Client: A phenylalanine on one helix of my target, a nucleotidyltransferase from Bacteria candidate phyla, touches two helices of my 75-residue minibinder. What does the surface around it want?

Target: MKKDNSLFLNHILQAIEDIEDYIKDTSSQEDFTTDKKTHNAVLRSFQVIGEAANNLDEDFLNIQTDIEWEKVIGMRNFIIHEYFGVDLKIVWDTIKEDLPSFKENIKKLLKDLSPTT

Starting binder: QSKEGRNRYFRKLFKHLLVPVINEMLKDAGKEDEYELKEEDVTDDNIDEYQRIADDYVENPDDPDIEELLELLRR

Structure prediction before any mutation:
């Protein structure tokens, strides 16, 4: 069965938006690291990003080389494996440093695939 | 125009997650006194090989290819 790349890119976008919503009232790295409900929800959302990326067509991934998809996908496995050892300060930095431009890249890919939707 | 032109989202987090997996693999094999991976040892040239080894270990922790890992660490 052929994979629906727009479906999984929308799953990625939704997970990004969920992270943004979870941290909307989180004002500092320290607040993030001590808020168990928030940082656990964020970690689950990073796993969703990796799972959805893993469902993208291999041909799509090979053509869309602007994103290092292997690292996005691999993150899921390692978060599951190292869950209790994850440095939450690095997770916070990743949200602040990488997530905004990653989100814009995902939105561009969706626009290119489905200009009417 | 090579992999250096790719957007490398999440590399900091990825290296942070990868290194403990490799070191766990070394510990399970009794090699932790001889070998250790540090984050600075993970370079653009070797990160993909470490990822493949770590992925294989996570999926099949009872049958790891320790010799492949040791060969990579010796480089």
């Amino acid at each position: 069965m052929k994979k629906d790349n727009s479906l999984f890119l929308n799953h990625i976008l939704q997970a990004i938006e969920d992270i943004e919503d979870y941290i909307k009232d989180t004002s500092s790295q320290e607040d993030f690291t001590t808020d168990k409900k928030t940082h656990n929800a964020v970690l689950r959302s990073f796993q969703v990003i990796g799972e959805a990326a893993n469902n993208l067509d291999e041909d799509f991934l090979n053509i869309q080389t602007d994103i290092e998809w292997e690292k996005v996908i691999g993150m899921r496995n390692f978060i599951i494996h190292e869950y209790f050892g994850v440095d939450l300060k690095i997770v916070w930095d990743t949200i602040k440093e990488d997530l905004p431009s990653f989100k814009e890249n995902i939105k561009k890919l969706l626009k290119d695939l489905s200009p009417t939707t | 125009q090579s992999k250096e032109g790719r957007n490398r989202y999440f590399r900091k987090l990825f290296k942070h997650l990868l290194v403990p997996v490799i070191n766990e693999m070394l510990k399970d094999a009794g090699k932790e006194d001889e070998y250790e991976l540090k984050e600075e040892d993970v370079t653009d040239d070797n990160i993909d090989e470490y990822q493949r080894i770590a992925d294989d270990y996570v999926e099949n922790p009872d049958d790891p290819d320790i010799e492949e890992l040791l060969e990579l660490l010796r480089r």

Consultant: That is target Phe78, and substitutions can show what suits it and its neighbours. All structures and outcomes here come from comparing computed models, not from measurements.

Client: What does F10Y+Q51I+E59Q do?

Consultant: It is predicted to be harmless, with no gain, so the start remains the running best. Binder Tyr10 keeps much of the phenylalanine's pocket but loses target Leu99 and Phe102. Binder Ile51 cannot make glutamine's hydrogen bonds to target Glu70 and Lys71, which suggests they are dispensable.

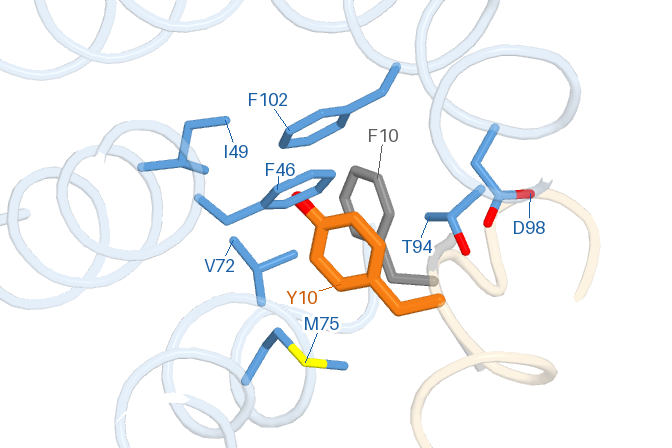
F10Y near target Phe46, Val72, Met75 and Thr94, with the old side chain gray, the new orange and target residues blue. These views use one predicted model apiece and draw its polar contacts as dashes; the description keeps to bonds found in a majority of the models.

Client: And R6M+Q51L+V58N?

Consultant: The modelled interaction gets weaker. Binder Met6 loses arginine's hydrogen bonds and its salt bridge to target Glu70, while polar Asn58 leaves target Phe78 and His81 for Asn77. Either could contribute.

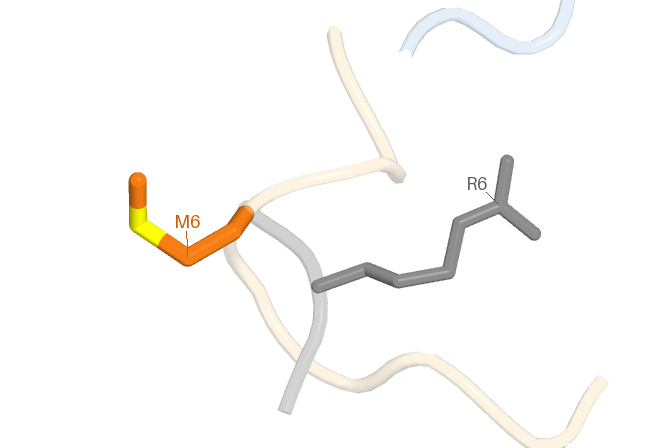
R6M, with the old binder laid onto the new pose and no target residue close enough to draw.

Client: How about F14I+V58L?

Consultant: This pair is predicted to be helpful and becomes the running best. Binder Ile14 adds target Met75 to its partners, and the longer Leu58 reaches target Asn77 while keeping Phe78 and His81. Broader packing is a plausible reason.

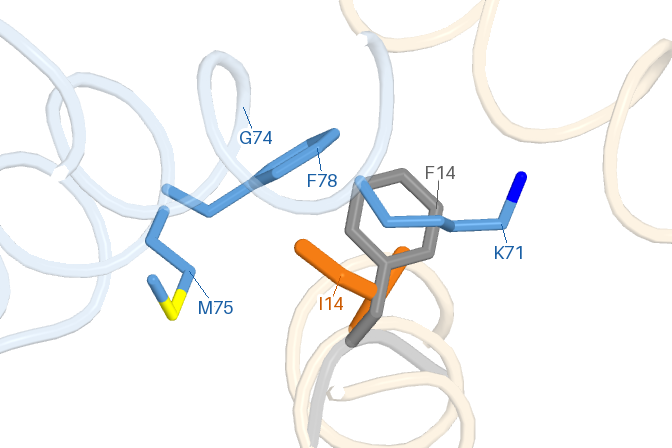
F14I beside target Lys71, Gly74, Met75 and Phe78.

Client: What follows from R6Y+D48E+Q51V?

Consultant: A much weaker modelled interaction. Binder Glu48 loses the salt bridge to target Lys71 yet stays near the like-charged Glu68, and binder Val51 gives up glutamine's hydrogen bonds. Releasing target Lys71 from both positions may be the cost.

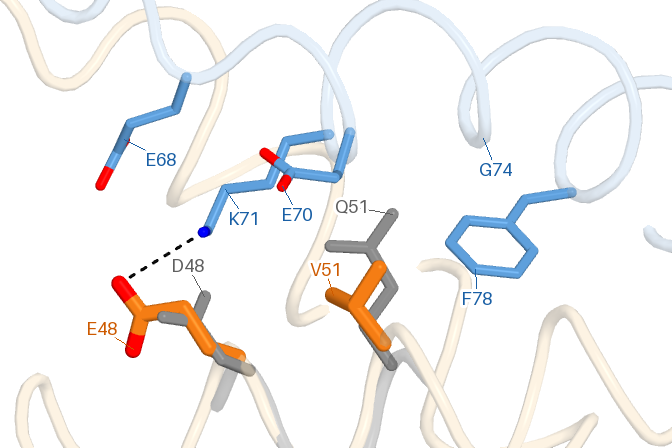
Q51V and D48E near target Glu68, Glu70, Lys71 and Phe78.

Client: And R6F+P20N+D55E?

Consultant: The prediction hardly moves, so the running best stays. Binder Asn20 gains a hydrogen bond to the backbone of target Gly85, but binder Glu55 brings negative charge near target Glu70. These effects may cancel.

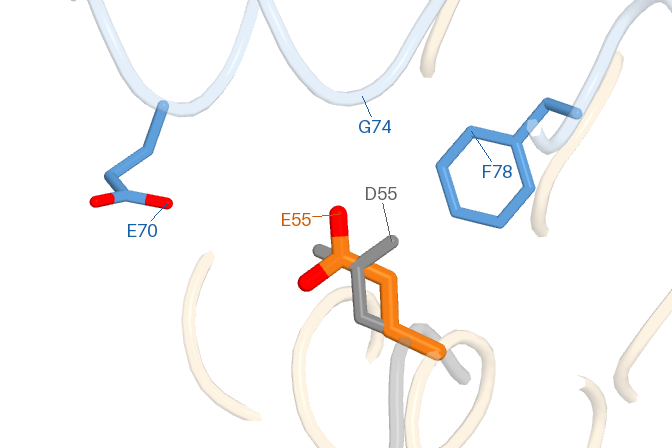
D55E near target Glu70, Gly74 and Phe78.

Client: What about R6K+P20N+E24S?

Consultant: The modelled interaction gets stronger, and all three carry forward. Binder Lys6 lies against target Thr65 and Glu68, and binder Asn20 again bonds to target Gly85. Binder Ser24 gives up a hydrogen bond to target His81 for one to Glu82, probably also relieving repulsion between two glutamates.

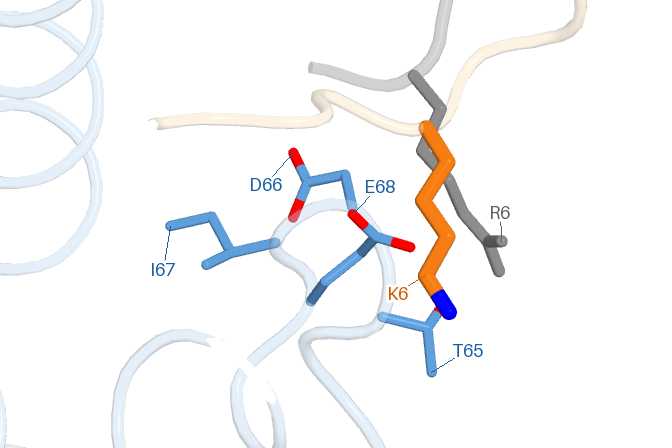
R6K beside target Thr65, Asp66, Ile67 and Glu68.

Client: How does Y9F+L17F+N20E fare?

Consultant: It is predicted to be very harmful. Binder Phe9 lacks tyrosine's hydrogen bonds to target Ser101 and Asn105. Binder Glu20 loses the bond to target Gly85 and sets an acid against Glu82. Binder Phe17 touches more of the target, without rescuing the variant.

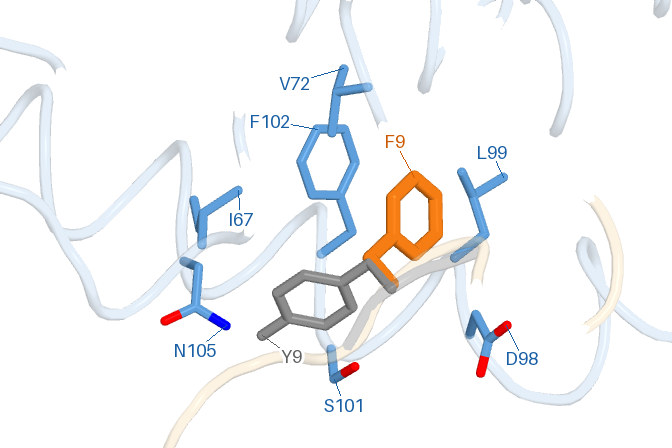
Y9F among target Ile67, Asp98, Ser101, Phe102 and Asn105.

Client: And N7L+I14F?

Consultant: Predicted to be harmless, but not adopted. Binder Leu7 keeps the backbone-to-backbone bond with target Asp66, which needs no particular side chain. Binder Phe14 exchanges target Met75 for Phe78, apparently an even trade.

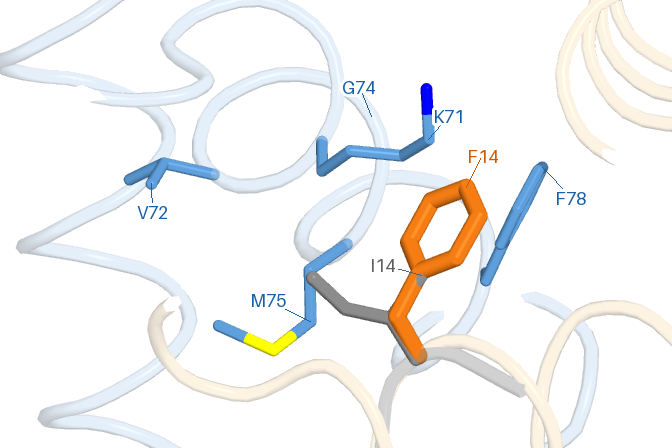
I14F near target Lys71, Met75 and Phe78.

Client: What happens with G5D+Y9R+R11E?

Consultant: The modelled interaction weakens sharply. Reversing the charge at binder position 11 removes the salt bridge to target Glu68. Binder Arg9 still makes hydrogen bonds but loses the nonpolar target Ile67, while binder Asp5 only grazes the surface. Positions 9 and 11 are the likelier causes.

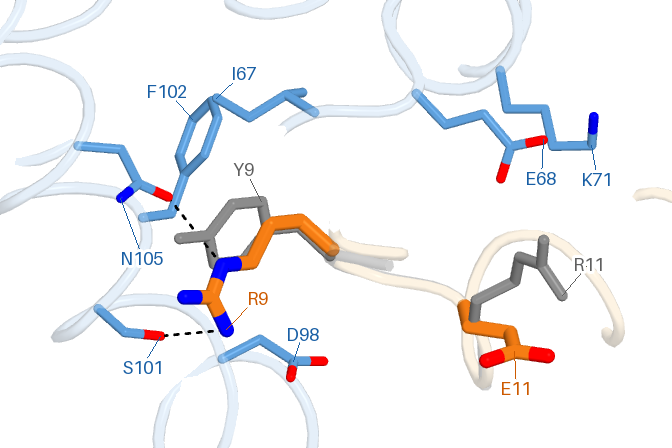
Y9R and R11E near target Ile67, Glu68, Ser101 and Phe102.

Client: And N7I+N20K+L58F?

Consultant: This variant is predicted to be harmful. Binder Lys20 touches target Gly85 without asparagine's hydrogen bond, and the unchanged binder Arg11 loses its salt bridge. Those losses may matter most, since binder Ile7 retains backbone bonding and Phe58 keeps leucine's partners.

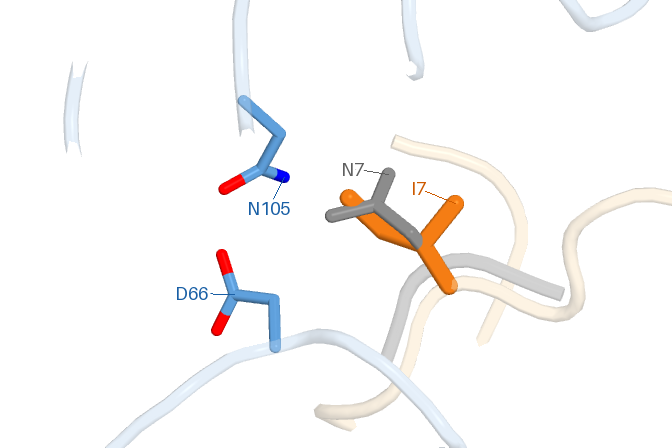
N7I near target Asp66 and Asn105.

Client: What about L13F+I14F+L58I?

Consultant: The modelled interaction strengthens, making this the running best. Binder Leu13 touched only target Ile90 and Thr94; the larger ring also reaches Phe46, Met75, Ile79 and Val91. Binder Phe14 spans target Met75 and Phe78, and binder Ile58 keeps the same partners. Filling the hydrophobic pocket from position 13 is the likeliest explanation, though no variant isolates it.

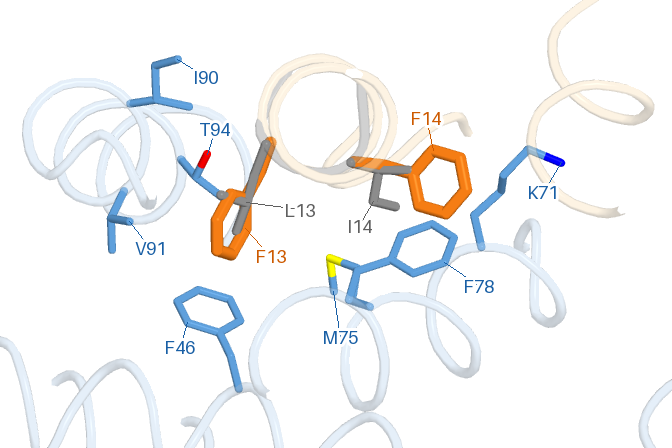
L13F and I14F among target Phe46, Met75, Phe78, Ile90 and Val91.

Client: And N7L+K12R+D55E?

Consultant: The predicted interaction is about the same, and nothing carries forward. Binder Arg12 preserves lysine's salt bridge to target Asp93. Binder Leu7 adds a backbone bond to target Glu68, and binder Glu55 leans on target Phe78, without evident benefit.

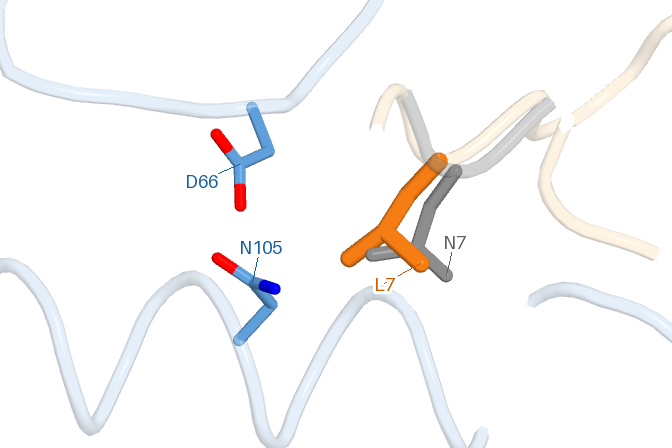
N7L near target Asp66 and Asn105.

Client: How about K3R+K12R+D55E?

Consultant: Also predicted to be harmless, leaving the running best in place. Binder position 3 has no lasting target contact with either side chain, and Arg12 and Glu55 behave as before. Either positive residue seems to serve at position 12.

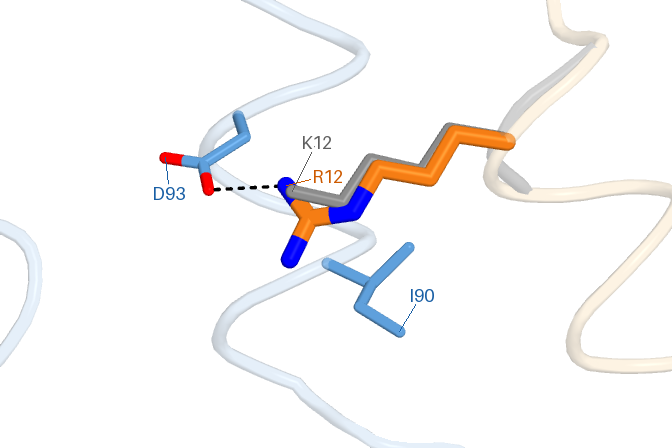
K12R beside target Ile90 and Asp93.

Client: What does K12R+L17M+N20H do?

Consultant: It greatly weakens the modelled interaction. Binder Met17 shifts from target Met75 and Ile79 toward Glu82 and Val86, and binder His20 loses the hydrogen bond to target Gly85. Since K12R was tolerated twice, suspicion falls on these two.

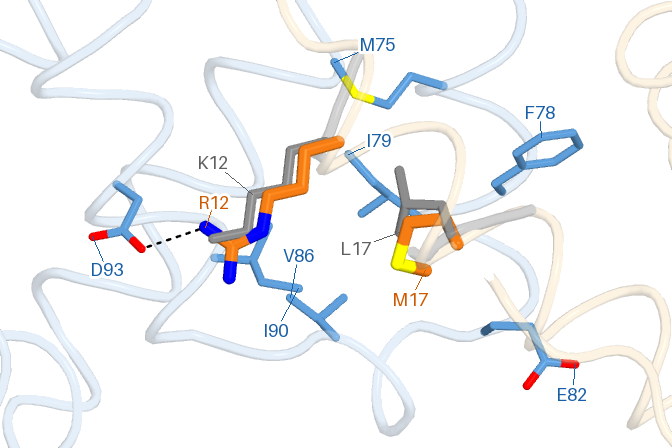
L17M and K12R near target Met75, Phe78, Ile79, Glu82 and Asp93.

Client: And Y9V+F10L+Y57E?

Consultant: That is predicted to be harmful. Binder Leu10 keeps only target Met75 and Phe102 from the ring's extensive pocket. Binder Val9 loses target Ile67 and Asn105, and binder Glu57 lets go of target His81. Removing three aromatic rings probably leaves too little packing.

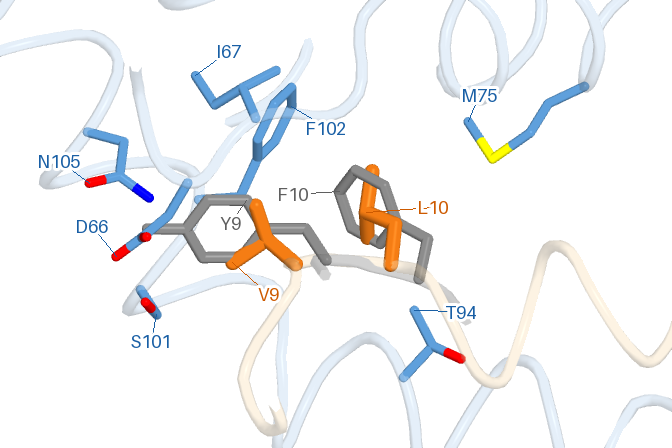
F10L and Y9V near target Ile67, Met75, Ser101 and Phe102.

Client: What about S24N+A54L?

Consultant: The modelled interaction gets much weaker, and the contacts don't explain why. Binder Asn24 still hydrogen-bonds to target Glu82, and binder Leu54 rests on target Phe78 as alanine did.

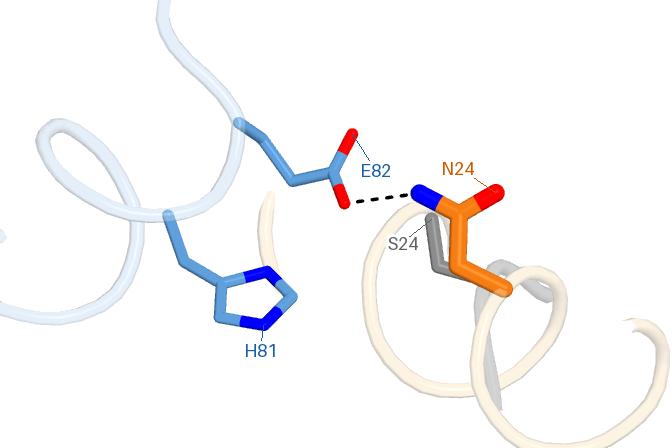
S24N beside target His81 and Glu82.

Client: Which design comes out best overall?

Consultant: The one carrying R6K+L13F+P20N+E24S+V58I relative to the start, with binder Phe14 restored. Its predicted interaction is far stronger than the starting design's, and its interface is modelled confidently.

Final binder: QSKEGKNRYFRKFFKHLLVNVINSMLKDAGKEDEYELKEEDVTDDNIDEYQRIADDYIENPDDPDIEELLELLRR

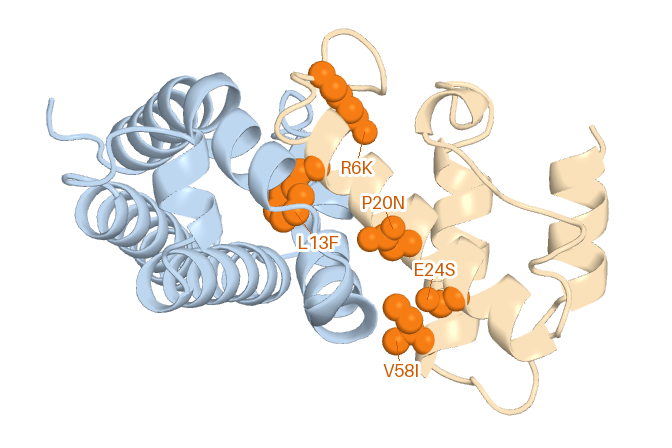
The final complex, with the target pale blue, the binder pale orange and side chains that differ from the start as orange spheres.

Client: So what does this target want from a binder?

Consultant: The predictions favor a hydrophobic core, with binder Phe10 and Phe13 against target Phe46 and Met75, Leu17 alongside, and phenylalanine or isoleucine at 14. Over target Phe78, they favor leucine or isoleucine at binder position 58 and keeping Ala54.

Around that core, they favor hydrogen bonds from binder Tyr9, Asn20 and Ser24 to target Asn105, Gly85 and Glu82, respectively. Likewise, they favor salt bridges from binder Arg11, Lys12 and Asp48 to target Glu68, Asp93 and Lys71.

They argue against removing the rings at binder positions 9 and 10, placing acids at 11 or 20, and enlarging 24 and 54 together. Because the substitutions came in groups, each single-position preference remains an inference.